# Substitutions in a minibinder against (5-formylfuran-3-yl)methyl phosphate synthase

A loop proline marks this site on (5-formylfuran-3-yl)methyl phosphate synthase from Betaproteobacteria. Around it, other loop residues offer a mix of hydrophobic side chains, charges and backbone groups.

Target sequence: MSVNVNASQLNTTQLLISVTTIEEAQIALENGADIIDLKEPSLGALGALPIETIQAIVTYVKNTKNADAKLTSATIGDLPMQPELLLAHVTQLATTGVDIIKIGFFQTDDYQLSLDALKSVAHAGTKLIAVLFAETMYPQGLIAAIKYAGFMGVMLDTAKKNGLTLLDYYSQEQRAIFAKTVLGHNLQLGLAGSLKPQHVALIKEISPSYIGFRGGVCNDNQRNLALDAAKIKAVRKIV

Starting binder, 75 residues: SPSAEDFEQAMERVGDIEGATEEEQEEMLSFLPEVKSMSSEEKLELFQELMRAYQNDSVEEFREAIRKLKERRGR

Here is the predicted structure of the unmutated complex.
Amino acid sequence: MSVNVNASQLNTTQLLISVTTIEEAQIALENGADIIDLKEPSLGALGALPIETIQAIVTYVKNTKNADAKLTSATIGDLPMQPELLLAHVTQLATTGVDIIKIGFFQTDDYQLSLDALKSVAHAGTKLIAVLFAETMYPQGLIAAIKYAGFMGVMLDTAKKNGLTLLDYYSQEQRAIFAKTVLGHNLQLGLAGSLKPQHVALIKEISPSYIGFRGGVCNDNQRNLALDAAKIKAVRKIV
Amino acid sequence: SPSAEDFEQAMERVGDIEGATEEEQEEMLSFLPEVKSMSSEEKLELFQELMRAYQNDSVEEFREAIRKLKERRGR
Repeated sequence: MSVNVNASQLNTTQLLISVTTIEEAQIALENGADIIDLKEPSLGALGALPIETIQAIVTYVKNTKNADAKLTSATIGDLPMQPELLLAHVTQLATTGVDIIKIGFFQTDDYQLSLDALKSVAHAGTKLIAVLFAETMYPQGLIAAIKYAGFMGVMLDTAKKNGLTLLDYYSQEQRAIFAKTVLGHNLQLGLAGSLKPQHVALIKEISPSYIGFRGGVCNDNQRNLALDAAKIKAVRKIV
Repeated sequence: SPSAEDFEQAMERVGDIEGATEEEQEEMLSFLPEVKSMSSEEKLELFQELMRAYQNDSVEEFREAIRKLKERRGR
């Protein structure tokens, strides 16, 4: 009998909050975030923070009370699916000590080249999450290929910030099928995509490992404005 | 470095921007022969500018990308 002890694979859903500064990381931690996600919303769907900023926030989180129960994630930026480019940025980001590296899977004719390039670092222990975008059609078998490459999980997000949410792109049936596929490969399942507190009940129906927020916990629900501690506390209660 | 496919995908996405005209899309496409001579840094910067314009549904960002490209290439 094999037992997974990773908190994100237990039967509790974790809360992921995207932050840009140490101050925001402190706010997120104080209000119940489980995963501190490091990205710059003004630079794109998965805009990257500067390496030195990522390092500073990772160090801050590691020195906080209860650090062992908290994870950090960061994105490599909005990069084309070019194998050598992705590997270089993953390798650089890994030097920061961040726990999880997120890679956006933008449109390409051939995902396997990039997966092959990342396989060695993934199997060597680098924890990678493939971020798939709700606006993009992906080939059949991609989730299996992601698992085979040694990725830890898959996250479904929205790339375009046009007022639509993940629920506008994926019907209940589509979300259930997607979740069954991802979880059936023993991959962690992350869900985001302009989500707000009222969406949580429906999202939890498919047993995600974590649910991600930025805009929905910012002032005026605007992802480029400051985090709102009260909104984070509110989503913590229902996630 | 971005490939010709990467730019074709980016150009398809910017066609979805509200307010982007067919004429503006044709103007951006007219730079495709010159993309081959751009440095890897210039190519990546252009790719990211186009993708951000798409993600923000911002014709202004798309037009700025065209303007910057024209200035750099002497057109």

The proline is target P80. Binder helix 3 runs past it toward target F106, A45 and K160, while helix 1 faces target Q82, Q107 and D109. All structures and outcomes here are computed, and none has been checked by experiment. Each trial alters the parent, the best design so far, which is replaced only when a variant scores above it.

## F47A+R52S

What do smaller side chains do in place of binder F47, which rests on target P80, and binder R52, which lies against target L43? Computed binding goes down sharply, and the variant has no reliable placement. Lost packing is the likely cause, though the two substitutions cannot be separated.

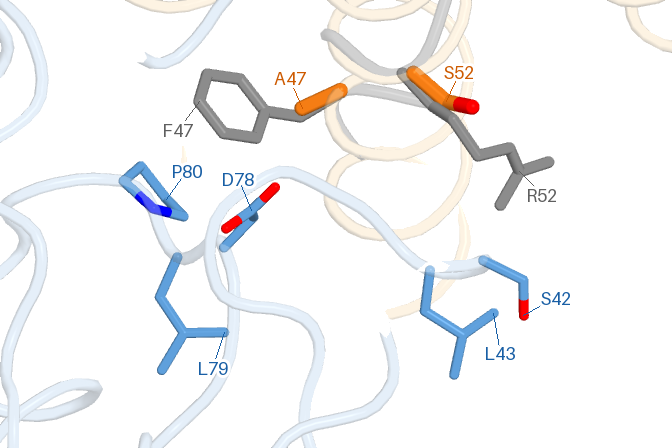
F47A+R52S on the parent's pose near target L43 and P80, with old side chains gray, new ones orange and target residues blue. Dashes in these pictures mark polar contacts in a single prediction; only those that persist from model to model count as bonds in the text.

## L44I+F47V+D57N

Binder L44 touches target L79 and P80, binder F47 shares that proline, and binder D57 forms a salt bridge with target K160, so how does changing all three fare? The variant scores far below the parent, and its position is uncertain. Altered packing and the missing charge could both contribute.

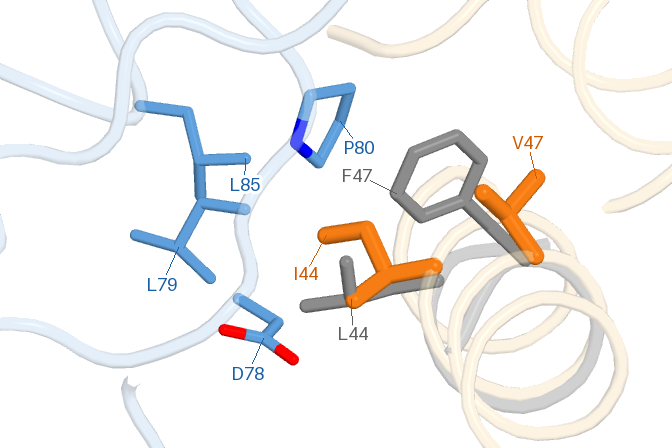
L44I+F47V on the parent's pose, beside target L79, P80 and L85.

## F47V

What happens when the only change is valine for the binder's ring on target P80? The modelled interface deteriorates badly, leaving no dependable arrangement. This isolates position 47, where valine is probably too small to replace the ring's broad nonpolar surface.

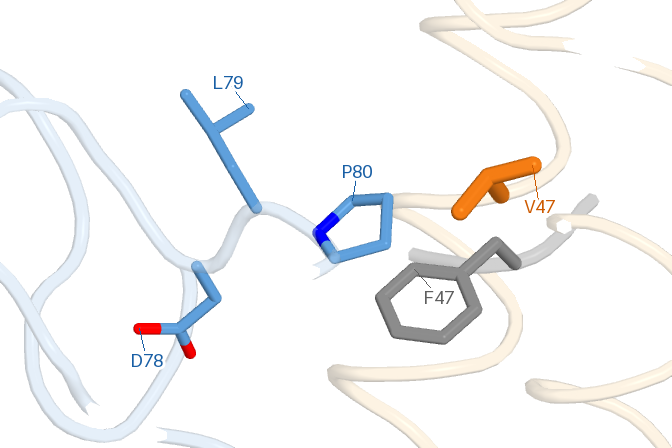
F47V beside target D78, L79 and P80.

## R13Q

How does glutamine compare with binder R13, which hydrogen-bonds from helix 1 to target T136? The substitution is predicted to boost binding greatly and is carried forward. Q13 only grazes target Q107, but binder S3 and Q9 gain hydrogen bonds to target Q82 and D109, respectively. A shorter, neutral side chain may let helix 1 settle better.

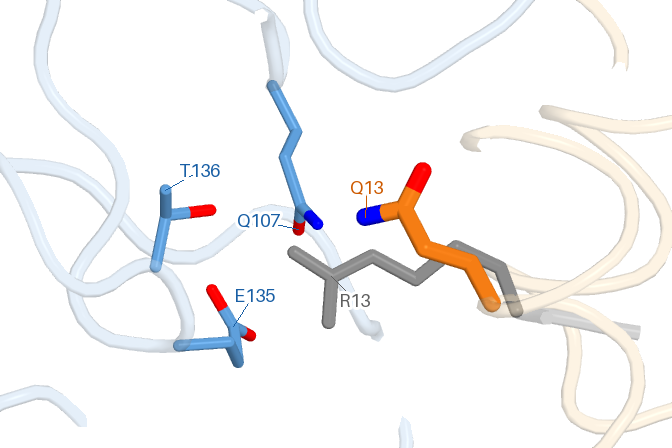
R13Q with target Q107, E135 and T136.

## M51I+Y54F+F62L

What follows from changing binder M51, against target F106, and binder Y54, against target K160, along with the binder's noncontacting F62? Computed binding goes far down, with no trustworthy pose. Isoleucine's branching or the lost hydroxyl might matter, but no substitution can be singled out.

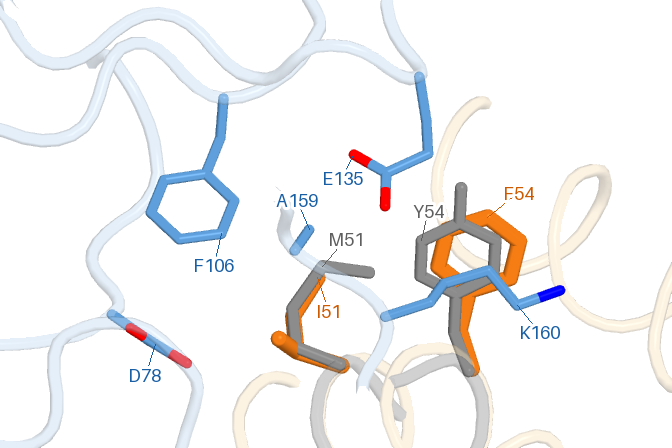
M51I+Y54F on the parent's pose, near target F106 and K160.

## Q9E+F47Y+Q55G

Binder Q9 hydrogen-bonds to target Q107 and D109, binder F47 covers target L79 and P80, and binder Q55 bonds to target A45, D78 and K161. How does replacing them turn out? The modelled interface deteriorates severely, and no clear placement emerges. Glycine cannot make Q55's side-chain bonds, glutamate may repel target D109, and tyrosine may bury a hydroxyl.

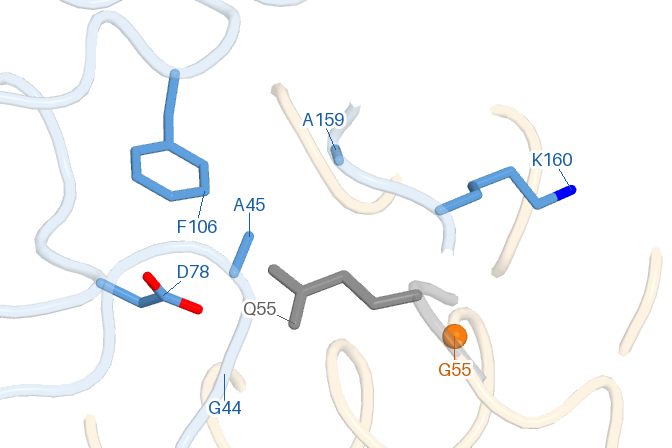
Q55G on the parent's pose, among target G44, A45 and D78.

## Q13R+D57N

Binder Q13 and D57 now only brush target Q107 and K160, respectively, so what does changing them do? The pair scores far below the parent. The binder shifts, with R13 reaching target M137 and P139, N57 making no lasting contact, and binder D6 losing its packing on target P80 and Q82. Arginine may draw helix 1 out of place, although the lost charge could also count.

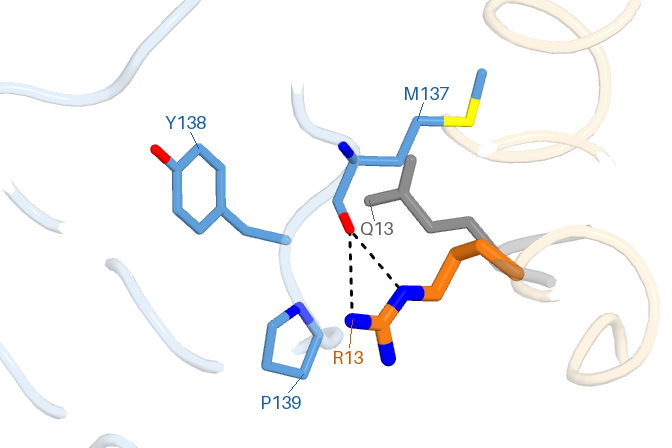
Q13R with the parent overlaid, near target M137 and P139.

## E5P+R52L+D57K

What comes of replacing binder E5, bonded to the backbone of target D109, together with binder R52 and D57, beside target L43 and K160? The set is predicted to diminish binding greatly and yields no reliable pose. Proline might disturb helix 1, and lysine might repel target K160.

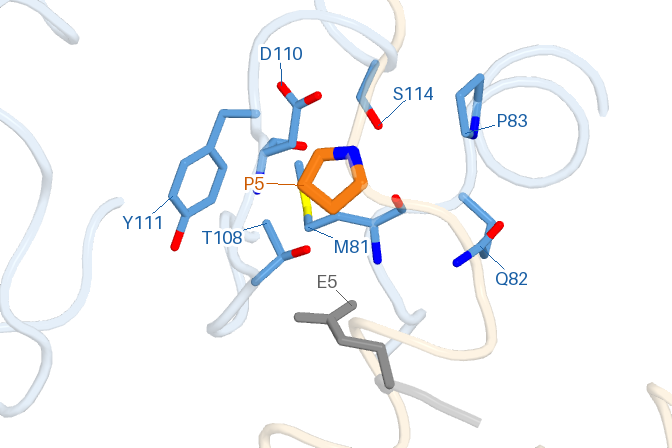
E5P on the parent's pose, near target Q82 and T108.

## D6E+L44R

How do longer side chains fare at binder D6, which touches target P80 and bonds to target Q82, and binder L44, which meets target L79? Computed binding goes down steeply, and the contacts cannot be assigned. Arginine plausibly suits this hydrophobic patch poorly, while glutamate may overshoot its partner.

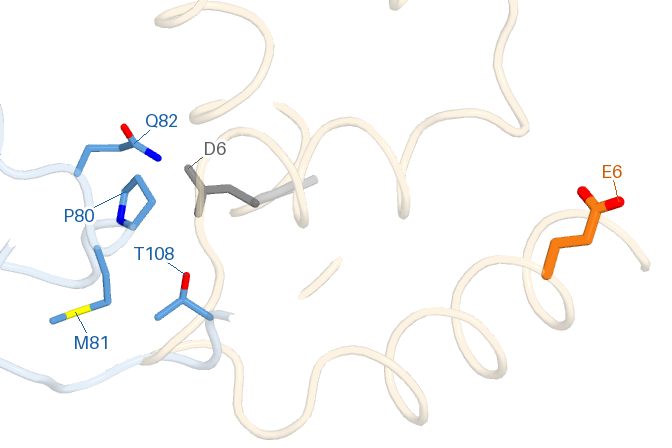
D6E on the parent's pose, beside target P80 and Q82.

## D57L

What does leucine do in place of binder D57, a loop residue in light contact with target K160? It scores far below the parent, with no settled placement. So faint a contact does not explain this; aspartate may supply longer-range attraction or help shape the binder's loop.

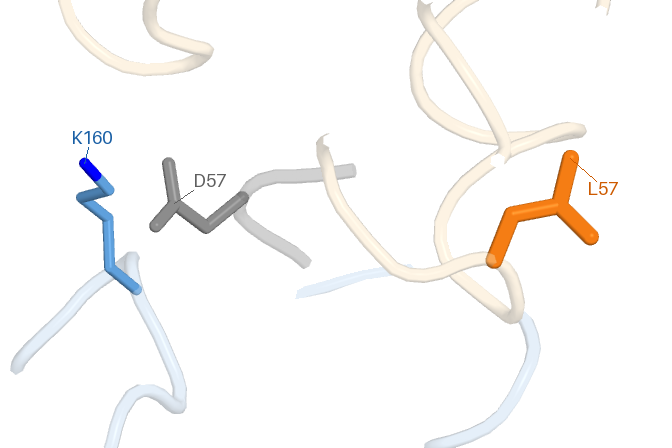
D57L on the parent's pose, near target K160.

## P2V+F62M+A65I

Binder P2 sits on target P80, while binder F62 and A65 in helix 4 have no regular target partner, so how does this trio fare? The modelled interface improves, and all three substitutions join the parent. V2 keeps the proline contact, and M62 and I65 stay off the target. The contacts leave the gain unexplained.

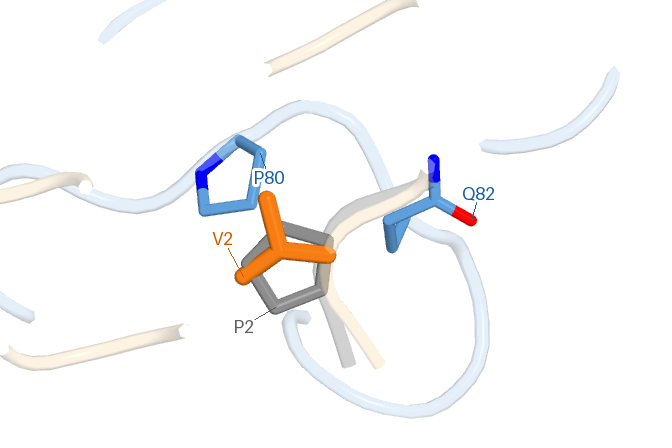
P2V beside target P80 and Q82.

## D16G+F47V+R52I

What happens when binder D16, which skims target K160, changes along with binder F47 and R52, which between them cover target L79, P80 and L43? Computed binding goes down a long way. G16 bonds through its backbone to target K160 and I52 still meets target L43, but binder V47 and L44 both lose target L79. Thinner packing there would fit the result for F47V alone.

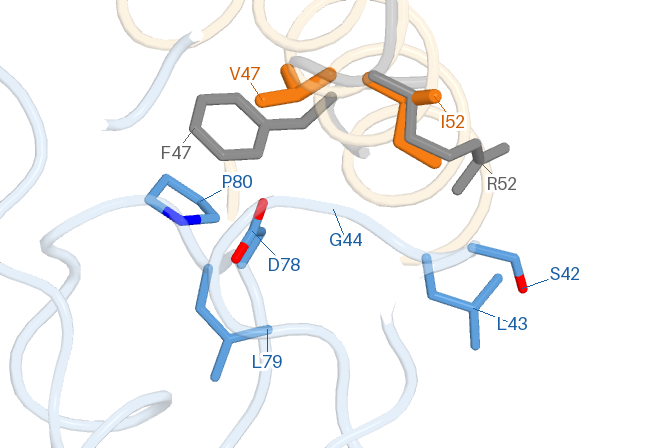
R52I+F47V with target L43, L79 and P80.

## F7V+Q9K

Binder F7 has no persistent target contact, while binder Q9 touches target Q107 and hydrogen-bonds to target T108 and D109. What do valine and lysine bring? They are predicted to boost binding, and both are kept. K9 forms a salt bridge with target D109, binder F47 now reaches target F106, and the backbone of binder D16 bonds to target K160. Charge pairing is a plausible reason, though F7V may share the credit.

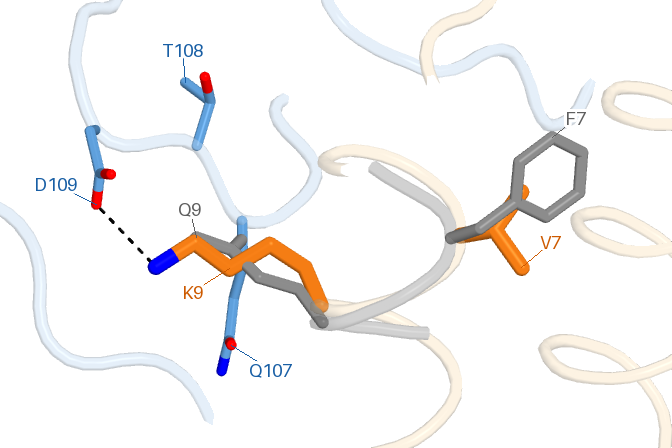
Q9K+F7V with target Q107, T108 and D109.

## M51L+Q55F

What if binder M51, on target F106, becomes leucine, and binder Q55, bonded to target A45, D78 and K161, becomes phenylalanine? The modelled interface deteriorates greatly. L51 merely grazes target D78. F55 lies against target F106 and A159 and keeps the backbone bond to target K161, but loses the other hydrogen bonds. A ring probably cannot satisfy the polar groups that the amide serves.

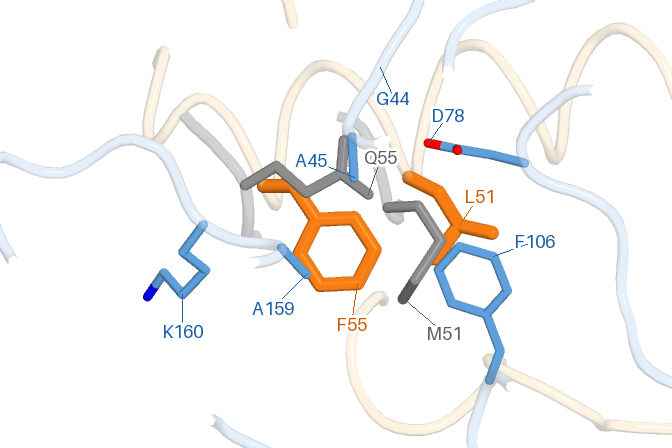
Q55F+M51L among target A45, D78, F106 and A159.

## R52W+Y54H

How do tryptophan and histidine compare with binder R52, on target L43, and binder Y54, on target K160? They score far below the parent. W52 trades its packing for a hydrogen bond to the backbone of target S42, while H54 stays on target K160. Uncovering the leucine or shrinking the ring against the lysine could be responsible.

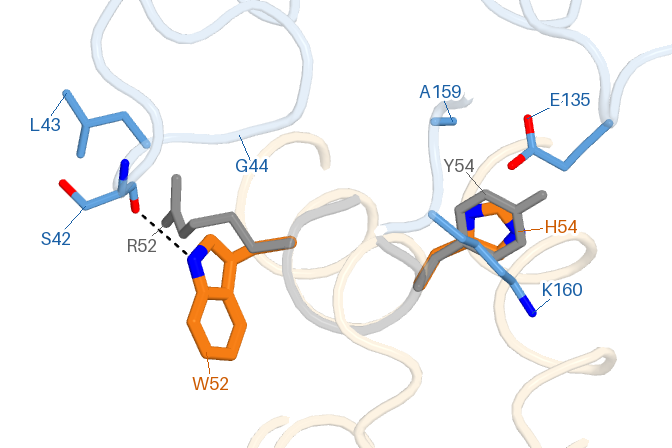
R52W+Y54H near target S42, L43 and K160.

## S1Q+D6N

Binder S1 brushes target Q82, and binder D6 bonds to it while touching target P80, so what do two amides change? Computed binding holds about level, and the parent stays. N6 keeps only the proline contact, but the backbone of Q1 bonds to target Q82, and binder E5 gains bonds to target T108 and D109. Gains and losses may cancel.

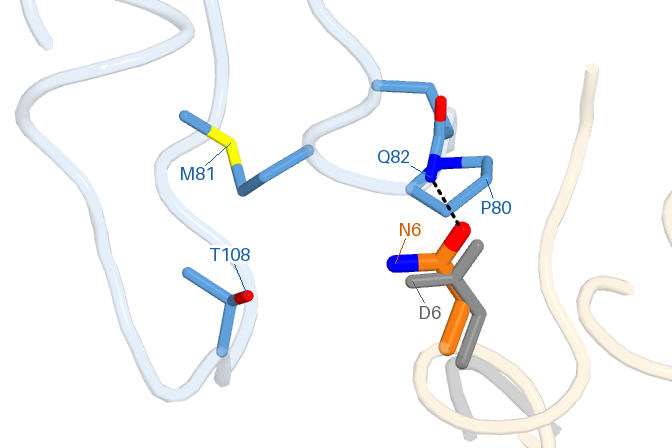
D6N beside target P80 and Q82.

## E18D+L44M+F47I

What results from changing the binder's noncontacting E18 along with its L44 and F47, which together cover target L79, P80 and F106? The combination is predicted to diminish binding sharply. D18 just reaches target K160, M44 meets target P80 and L85, and I47 retains only the proline. Both helix 3 residues lose target L79, again suggesting that this patch needs broad coverage.

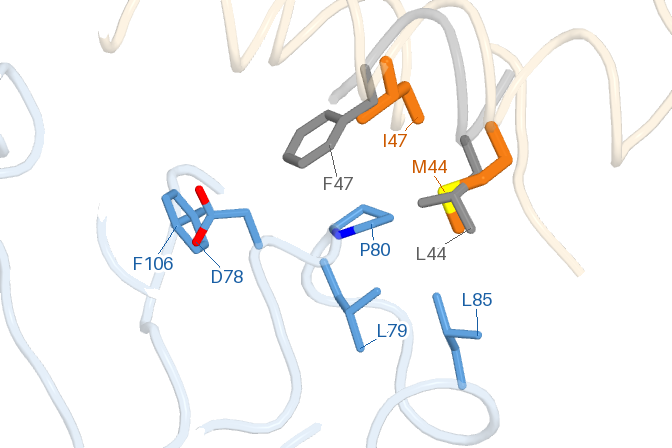
F47I+L44M with target L79, P80, L85 and F106.

## P2V+F7V+Q9K+R13Q+F62M+A65I

The best design carries these substitutions and scores far above the start, with a confidently predicted interface.

Final sequence: SVSAEDVEKAMEQVGDIEGATEEEQEEMLSFLPEVKSMSSEEKLELFQELMRAYQNDSVEEMREIIRKLKERRGR

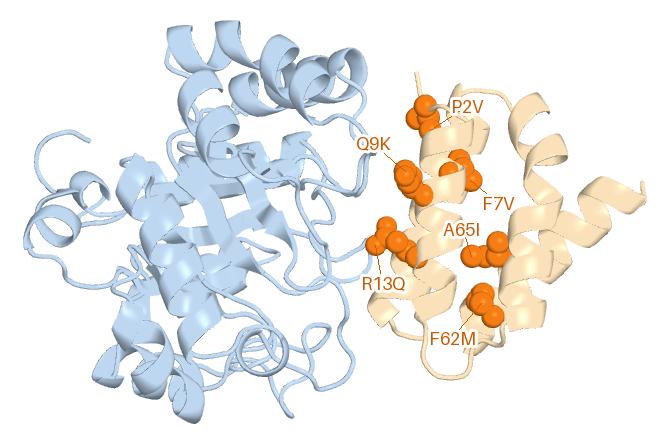
The final complex, with the target pale blue, the binder pale orange and side chains that differ from the start as orange spheres.

What does this target want from a binder? The predictions favor phenylalanine at binder position 47, spanning target L79, P80 and F106, and aspartate at 57, near target K160. Valine at the first or leucine at the second is very costly even alone. On helix 1, they prefer glutamine to arginine at 13.

The remaining preferences rest on combined substitutions and are less certain. They favor binder L44, M51, R52 and Y54 packing against target L79, F106, L43 and K160, respectively, and the amide of binder Q55 bonding to target A45 and D78. They also favor lysine at binder position 9, facing target D109, and a short polar residue at 6, near target P80 and Q82. They argue against small or charged side chains on the patch formed by target L79 and P80, and against removing the amide at binder position 55.